# Fitting an antibody to a NIL domain

A lone tryptophan sits beside a phenylalanine on the strands of the target, a NIL domain-containing protein from Actinomycetota. From this aromatic patch, the binding site extends across polar strand residues to a helix bearing adjacent glutamates. The binder is an antibody Fv. All structures and binding outcomes here are computational estimates, and none has been measured.

Target sequence: MTTSQRLFVSFPEALVDRPMVYEIIKRFDVIPSIRRANVEEHSGWTILEISGEAQSIADSIAYLEELGCTVNQMEGDVLQG

Starting design: VH: EVQLVESGGGVVQPGRSLRLSCAASGFTISSAHMHWVRQAPGKGPEWVAVIYLIPGDTHSADSVKGRFTISRDNSFNTLYLQMNSLGPEDTAVYYCARDKPRTGGRTRGNALDFWGQGTLVTVSS VL: QSVLTQPPSVSGAPGQRVTISCTGSSSVDLNYVPVHWYQQLPGRAPKLLIFDNNKRPSGVPDRFSGSKSGTSASLAITGLQTEDEAYYYCQSLDYNKHHLVFGGGTKVTVL

Backbone model:
């Protein structure tokens, strides 16, 4: 079942140059859409809307968190299944 | 069951180095992001550093960047903080803390669910 | 350099309700990041009390509750007890630096 979640993602300096959006597409077969981004020399954040199977979205979030991102679900995300 | 025990604190002169240890039990230290947080006398906590699950992936506060290095040794289930070029502003109780692992399918949000009892570092002449 | 602002103290009689606010700065909008709360008894390490705005860890009584609205978060303690006398800290993320940040703390006094 395809669903989507809207996420605020913050990442530390070590990840600024890492192609994390590409990585989650390739690993988990999700379709991310960048809604906003701010990338600084030493950190960054983005608002991503990720579409795909619920488990693939969950795996993408877990991967981003394992790398060191902080991922917060934003209002209106809510397919809990 | 989860326990974190810090050691290595003491009184040191300005400019000197000190290495703190944090022994973990009840979980595998490589399974969670791990933090150091310090608390100066009469003040609130101040975040110091984190080590992530990916080896070599660390981040630290501006006030300690370049001077403090967080690391871990998975074979001893122990977290470390190497503190160089200590100054009076580094006087604090130093806690190690575990970043709350994912439970129930929600994001972590960087909550610190277990803390050690702390080790005191005093930098004075 | 506290990014999170808390009142320095609040007080209440046993059985009463007290609330503690935690307000983000212009550099950290709490709409984007979760807020966590810690209780620190004298001479002890902080203990996680509320995580992800409003969730209680196992073992925390339901008289502790959290909420977040706009750029402000709140911790409520109902049925105030003498053992609740402690410092309470909010914590979140400064997402411009990717640093964990704590509020300055609020002392709860039980009258």

Numbering runs sequentially along each chain and follows no antibody scheme. Binder residues are marked heavy-chain or light-chain. Each mutant is built from and compared with the current lead, initially the starting design.

## The light chain and the aromatic patch

Problem: Where does the light-chain Y95E mutant stand relative to the current lead in predicted binding?

Solution: Far behind. This CDR-L3 tyrosine rests against target F8 and W45, and with glutamate there is no reliable model of the complex. A charged carboxylate is probably a poor cover for these aromatic rings.

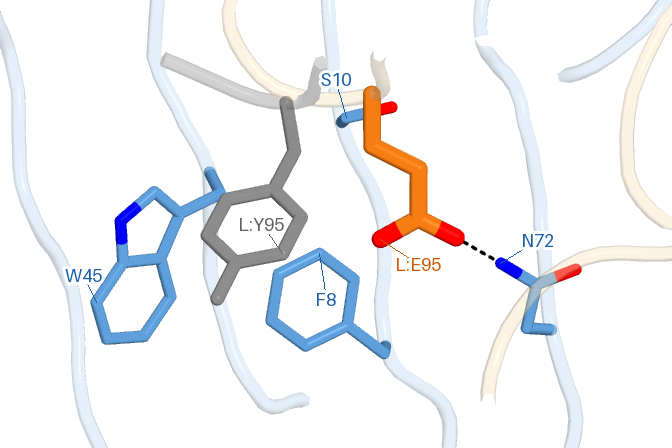
Light-chain Y95E near target F8 and W45, with the old side chain gray, the new one orange and target residues blue. These views use one predicted model apiece and draw its polar contacts as dashes; the discussion ignores those that don't recur across predictions.

Problem: Would light-chain N96K be expected to make binding worse or better?

Solution: Neither, so the lead stays. Asparagine and lysine both hydrogen-bond to target S43 through the CDR-L3 backbone, which may explain why the side chain matters little.

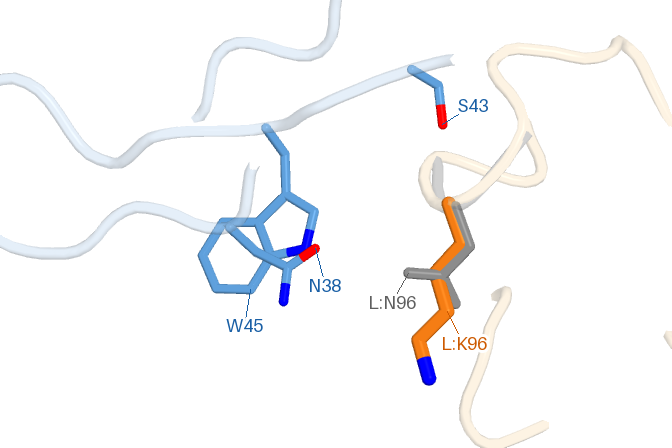
Light-chain N96K beside target N38, S43 and W45.

Problem: Does the light-chain Y32D mutant lose or gain predicted affinity?

Solution: It loses a great deal. This CDR-L1 tyrosine lies against target F8 and M74 while its backbone hydrogen-bonds to target N72. The mutant cannot be placed with confidence, plausibly because short, charged aspartate cannot replace the ring's nonpolar surface.

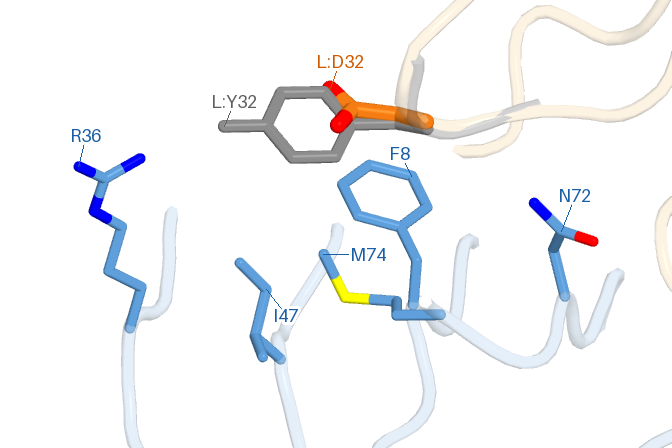
Light-chain Y32D laid onto the earlier pose, near target F8, N72 and M74.

## The CDR3 loops along the target's strands

Problem: Does heavy-chain R108G help or hurt modelled binding?

Solution: It helps, and this mutant becomes the current lead. The arginine's backbone hydrogen-bonds to target E65, whereas glycine pairs backbone to backbone with target V71. Neighboring heavy-chain T107 gains contact with target I61 and N72, though heavy-chain H33 loses its bond to the backbone of target E66. Removing the side chain seems to let CDR-H3 settle against the strand.

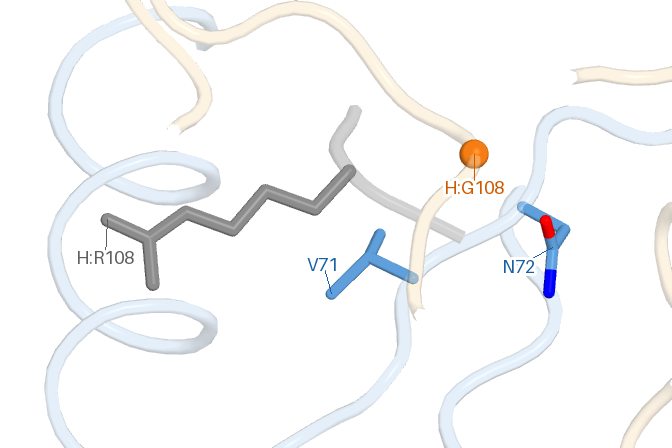
Heavy-chain R108G near target V71 and N72, with the old binder laid onto the new pose.

Problem: Does light-chain H98Q give better predicted affinity than the current lead has?

Solution: No, far poorer. This CDR-L3 histidine nestles among target S10, F11, P12 and C69, hydrogen-bonding to S10 and the backbone of target G68. Glutamine leaves the binding arrangement uncertain. It can form hydrogen bonds too, but presumably lacks the ring's shape and rigidity.

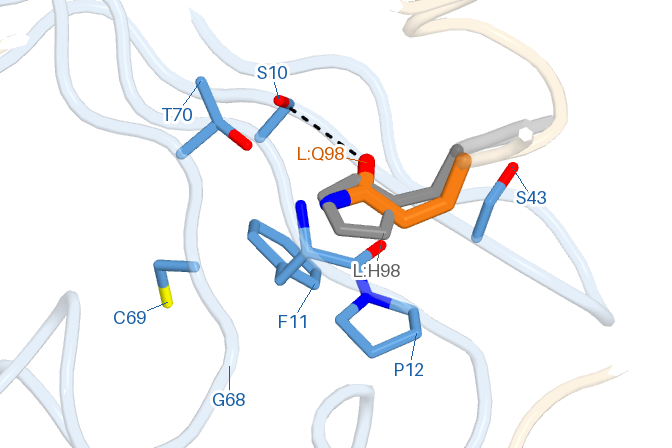
Light-chain H98Q among target S10, F11, P12, G68 and C69.

Problem: Where do the predictions put heavy-chain T107D relative to the current lead?

Solution: Behind it. Threonine fits against target I61, V71, N72 and Q73, while aspartate only grazes target E65. A negative charge in this part of CDR-H3 probably suits neither the nonpolar neighbors nor the glutamate.

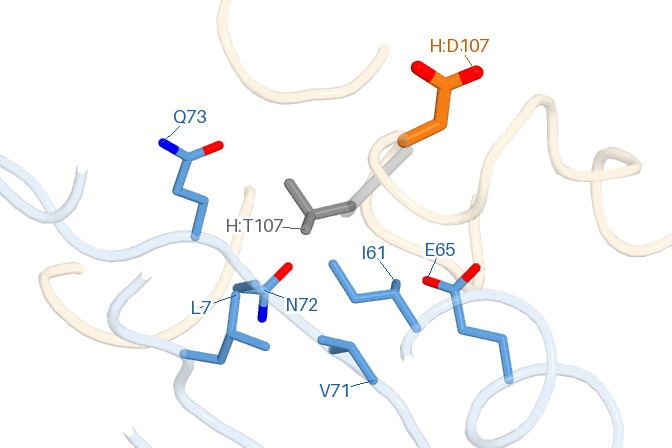
Heavy-chain T107D with target I61, E65, V71, N72 and Q73.

Problem: Would heavy-chain G108L make computed binding worse or better?

Solution: Much worse. Leucine touches target N72, but the backbone bond to target V71 disappears, and heavy-chain T107 loses contact with both residues. The added side chain appears to hold the loop off the strand.

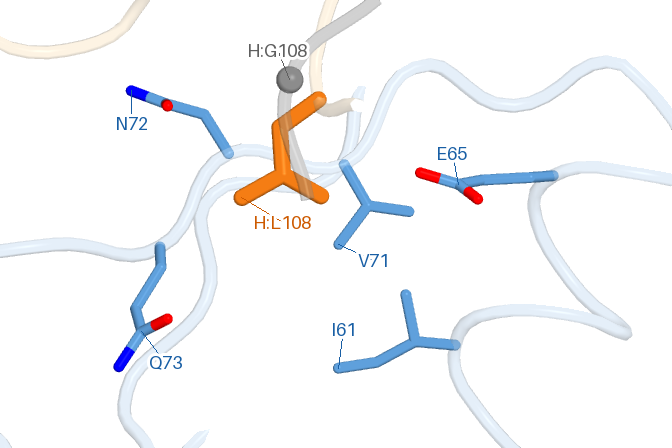
Heavy-chain G108L near target I61, V71 and N72.

## The helix end and its neighboring strand

Problem: Is the heavy-chain L53I mutant predicted to lose or gain affinity?

Solution: Neither, and the swap is not kept. Both isomers lean on target E66 from CDR-H2, so the position of the branch seems unimportant. Heavy-chain I54 also picks up contact with that glutamate, without evident benefit.

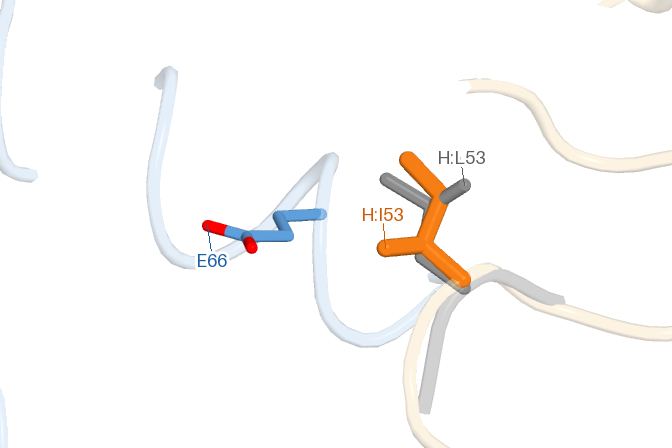
Heavy-chain L53I beside target E66.

Problem: Does heavy-chain L53K help or hurt predicted binding?

Solution: Neither, so leucine stays. Lysine preserves the contact with target E66 and adds a salt bridge to it, while heavy-chain D57 meets target A14. The cost of drawing charged groups away from water may cancel their attraction.

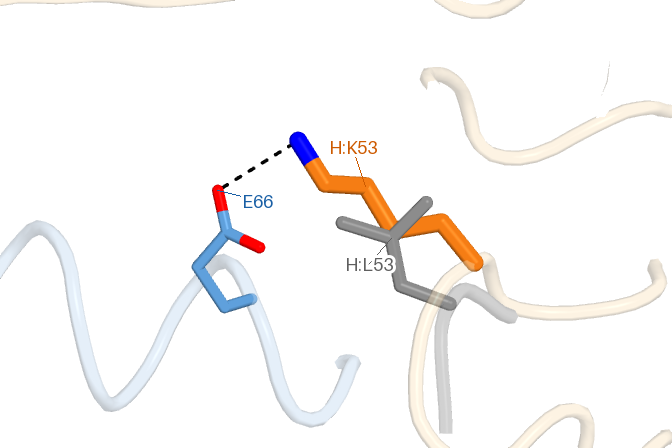
Heavy-chain L53K beside target E66.

Problem: Do heavy-chain H33S and N110L, together with light-chain L93Y, give better expected affinity?

Solution: No, far poorer. In the lead, heavy-chain H33 touches target E66 and bonds to the backbone of target E65. Heavy-chain N110 hydrogen-bonds to target T70, which light-chain L93 also touches. The mutant yields no dependable complex. Lost hydrogen bonds or crowding around the threonine could be responsible, but no single swap can be blamed.

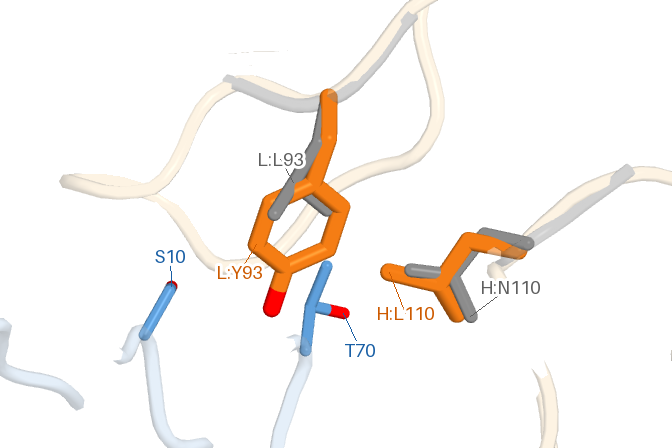
Light-chain L93Y and heavy-chain N110L laid onto the earlier pose, near target S10 and T70.

Problem: Where does heavy-chain Y52D stand against the current lead in modelled binding?

Solution: Far behind. This CDR-H2 tyrosine covers target P12 and G68, and with aspartate the antibody finds no convincing placement. Proline and glycine offer a surface that likely favors a broad ring over a small charged group.

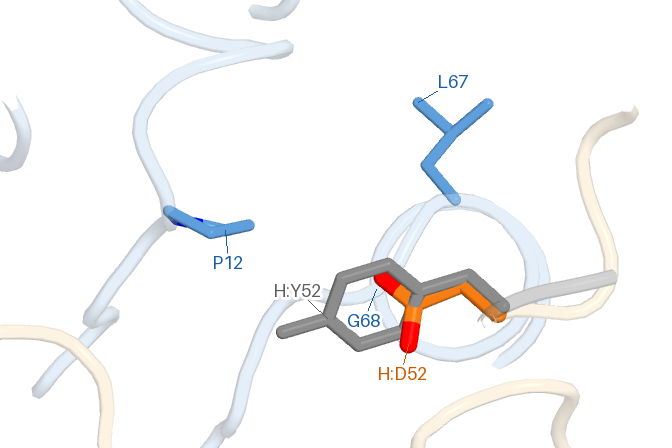
Heavy-chain Y52D laid onto the earlier pose, near target P12, L67 and G68.

Problem: Would heavy-chain G108Y make predicted binding worse or better?

Solution: Worse. Tyrosine lies against target V71 and N72 but gives up glycine's backbone bond, and heavy-chain T107 parts from target I61, V71 and N72. As with leucine, new side-chain contact seems not to repay the loop's lost fit. Size cannot be the whole explanation, since the smaller leucine fares worse.

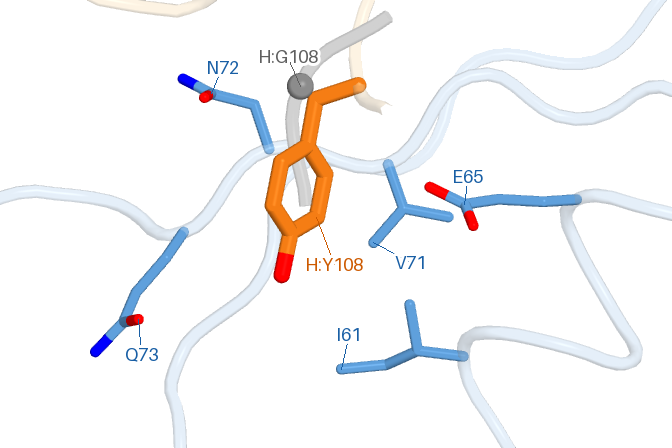
Heavy-chain G108Y near target I61, V71 and N72.

Problem: Does the light-chain P34K mutant lose or gain computed affinity?

Solution: It gains, and becomes the current lead. Proline and lysine both touch target N72 from CDR-L1, and light-chain N96 loses a hydrogen bond to target W45. These contacts do not explain the gain.

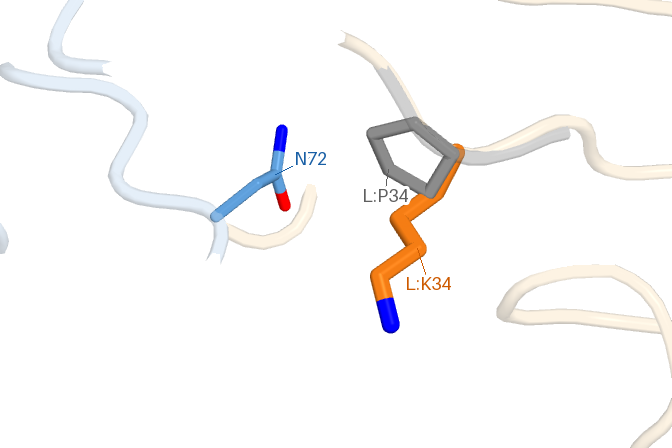
Light-chain P34K beside target N72.

Problem: Do heavy-chain G108M and N110K, with light-chain V33Q, give better predicted affinity than the current lead has?

Solution: No, far poorer. Heavy-chain G108 only brushes target C69 and T70 in this lead's model, and methionine merely brushes target E65. Lysine trades the asparagine's hydrogen bond to target T70 for one to the backbone of target G68. Light-chain position 33 stays peripheral, light-chain K34 loses target N72, and hydrogen bonds shift elsewhere. The result agrees with the other glycine replacements, but the swaps cannot be separated.

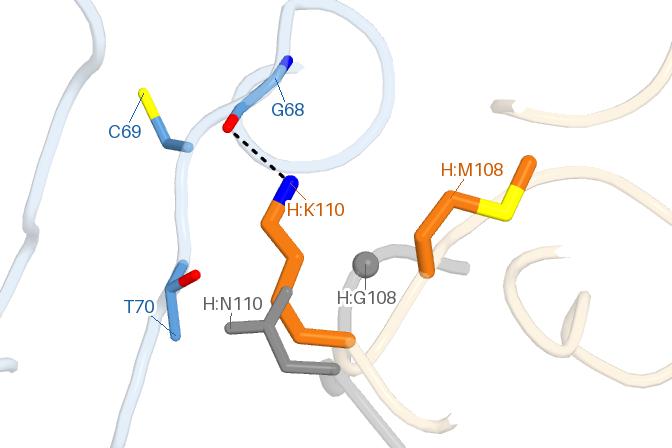
Heavy-chain N110K and G108M near target G68, C69 and T70.

## Around the tip of CDR-H2

Problem: Where does a mutant with heavy-chain I54Y and H59Y plus light-chain V33L stand in predicted binding?

Solution: Far behind the current lead. Heavy-chain Y54 keeps isoleucine's contacts with target E66 and L67 and adds a bond between its own backbone and that of E66. Heavy-chain Y59 keeps target P12, reaches target E13 and hydrogen-bonds to the backbone of target A14. Light-chain position 33 still only skims the target. The richer contacts leave the setback unexplained.

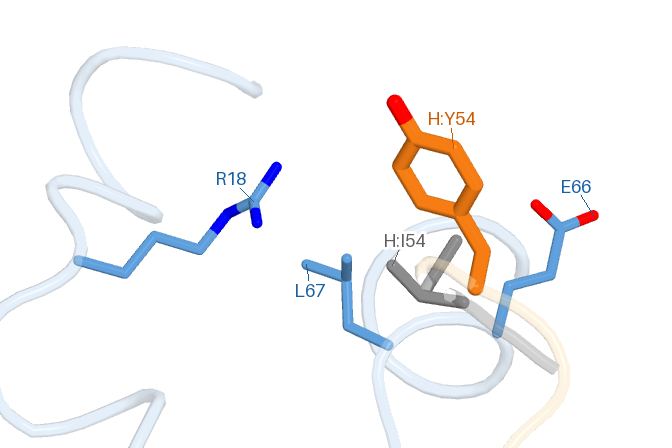
Heavy-chain I54Y near target R18, E66 and L67.

Problem: Would heavy-chain I54L, P55D and R106S together make modelled binding worse or better?

Solution: Better, and all three swaps enter the current lead. Leucine retains target E66 and L67, reaches target Y63 and pairs backbone to backbone with E66. Aspartate forms a salt bridge with target R18, where proline has no steady contact. In CDR-H3, serine surrenders arginine's salt bridge to target E65 and scarcely meets the helix. Light-chain Y95 also loses contact with target W45 and gains a backbone bond to target S10. The wider nonpolar contact and new charge pair may contribute, but no swap is tested alone.

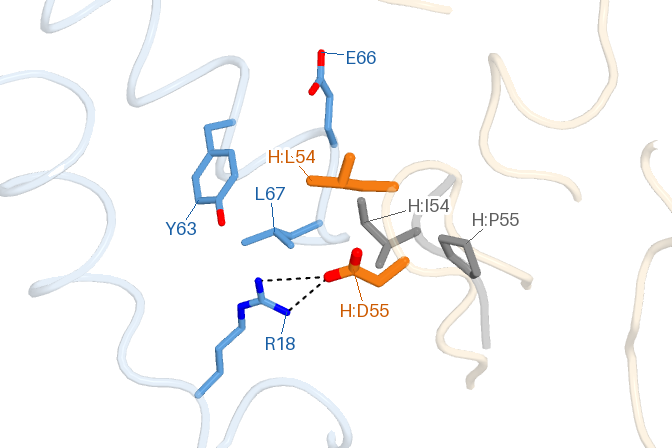
Heavy-chain I54L and P55D with target R18, Y63, E66 and L67.

## The polar contacts of CDR-L3

Problem: Does the light-chain H98I mutant lose or gain predicted affinity?

Solution: It loses heavily. Isoleucine still touches target S10, F11 and P12 and reaches target S43, but it lacks histidine's hydrogen bonds and its contacts with target C69 and T70. Light-chain Y32 and Y95 lose their backbone bonds to the target too. Taken with the glutamine mutant, this suggests that the site needs ring shape and polarity together.

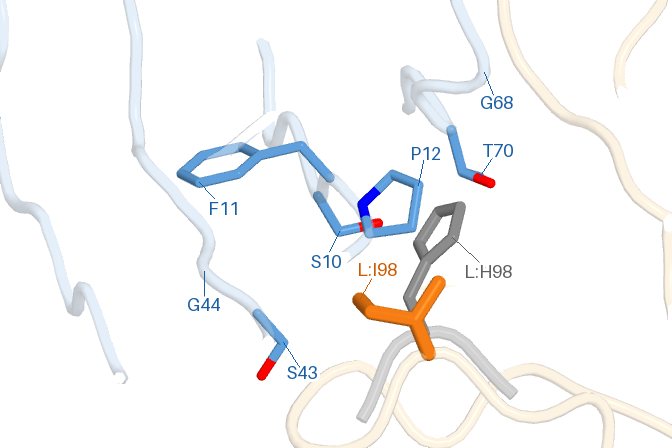
Light-chain H98I among target S10, F11, P12, S43 and G68.

Problem: Does light-chain N96S help or hurt expected binding?

Solution: Neither, so asparagine stays. Serine keeps the backbone bond to target S43 but drops the bond to target W45, which is present again in this lead. Light-chain Y95 also loses its bond to target S10. Neither lost bond appears essential.

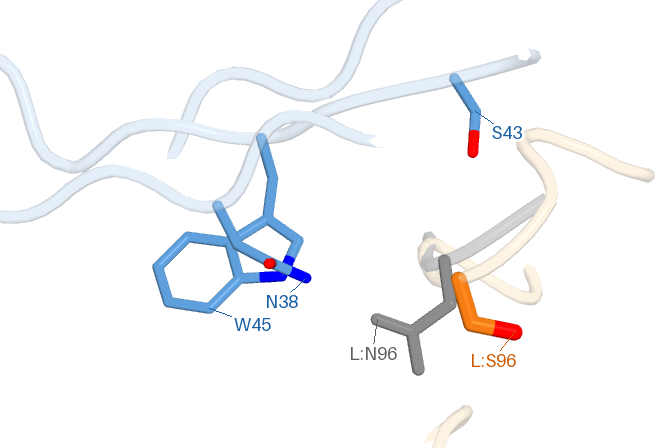
Light-chain N96S beside target N38, S43 and W45.

## The whole interface

The best design carries heavy-chain I54L, P55D, R106S and R108G with light-chain P34K. It is predicted to bind far better than the starting design, and its interface is modelled with confidence.

Final design: VH: EVQLVESGGGVVQPGRSLRLSCAASGFTISSAHMHWVRQAPGKGPEWVAVIYLLDGDTHSADSVKGRFTISRDNSFNTLYLQMNSLGPEDTAVYYCARDKPRTGGSTGGNALDFWGQGTLVTVSS VL: QSVLTQPPSVSGAPGQRVTISCTGSSSVDLNYVKVHWYQQLPGRAPKLLIFDNNKRPSGVPDRFSGSKSGTSASLAITGLQTEDEAYYYCQSLDYNKHHLVFGGGTKVTVL

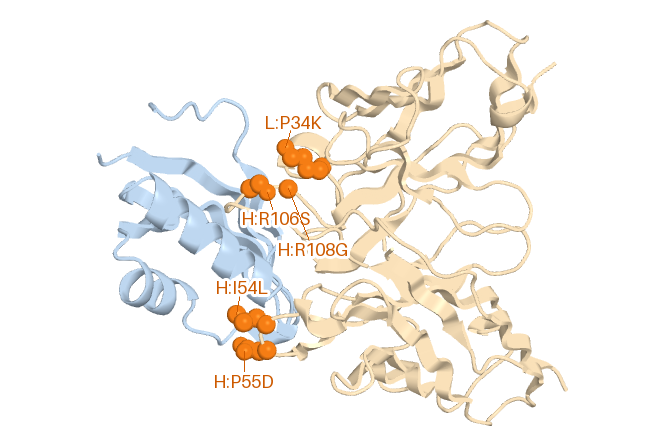
The final complex, with the target pale blue, the binder pale orange and side chains that differ from the start as orange spheres.

The predictions favor aromatic rings at the main contacts: light-chain Y32 and Y95 around target F8, and heavy-chain Y52 over target P12 and G68. They also favor histidine at light-chain 98, linking target S10 and G68. In CDR-H3, they prefer glycine at heavy-chain 108 for backbone pairing with target V71, with heavy-chain T107 fitting alongside.

Heavy-chain L54 on the helix and D55 opposite target R18 are favored as a package with heavy-chain S106, and light-chain K34 is favored for unclear reasons. Heavy-chain 53 and light-chain 96 tolerate the swaps tried.

The predictions argue against acidic replacements for the three tyrosines or heavy-chain T107, bulk at heavy-chain 108, and glutamine or isoleucine at light-chain 98. They also caution against judging a swap by added contacts alone, since a new salt bridge or hydrogen bond need not improve predicted binding.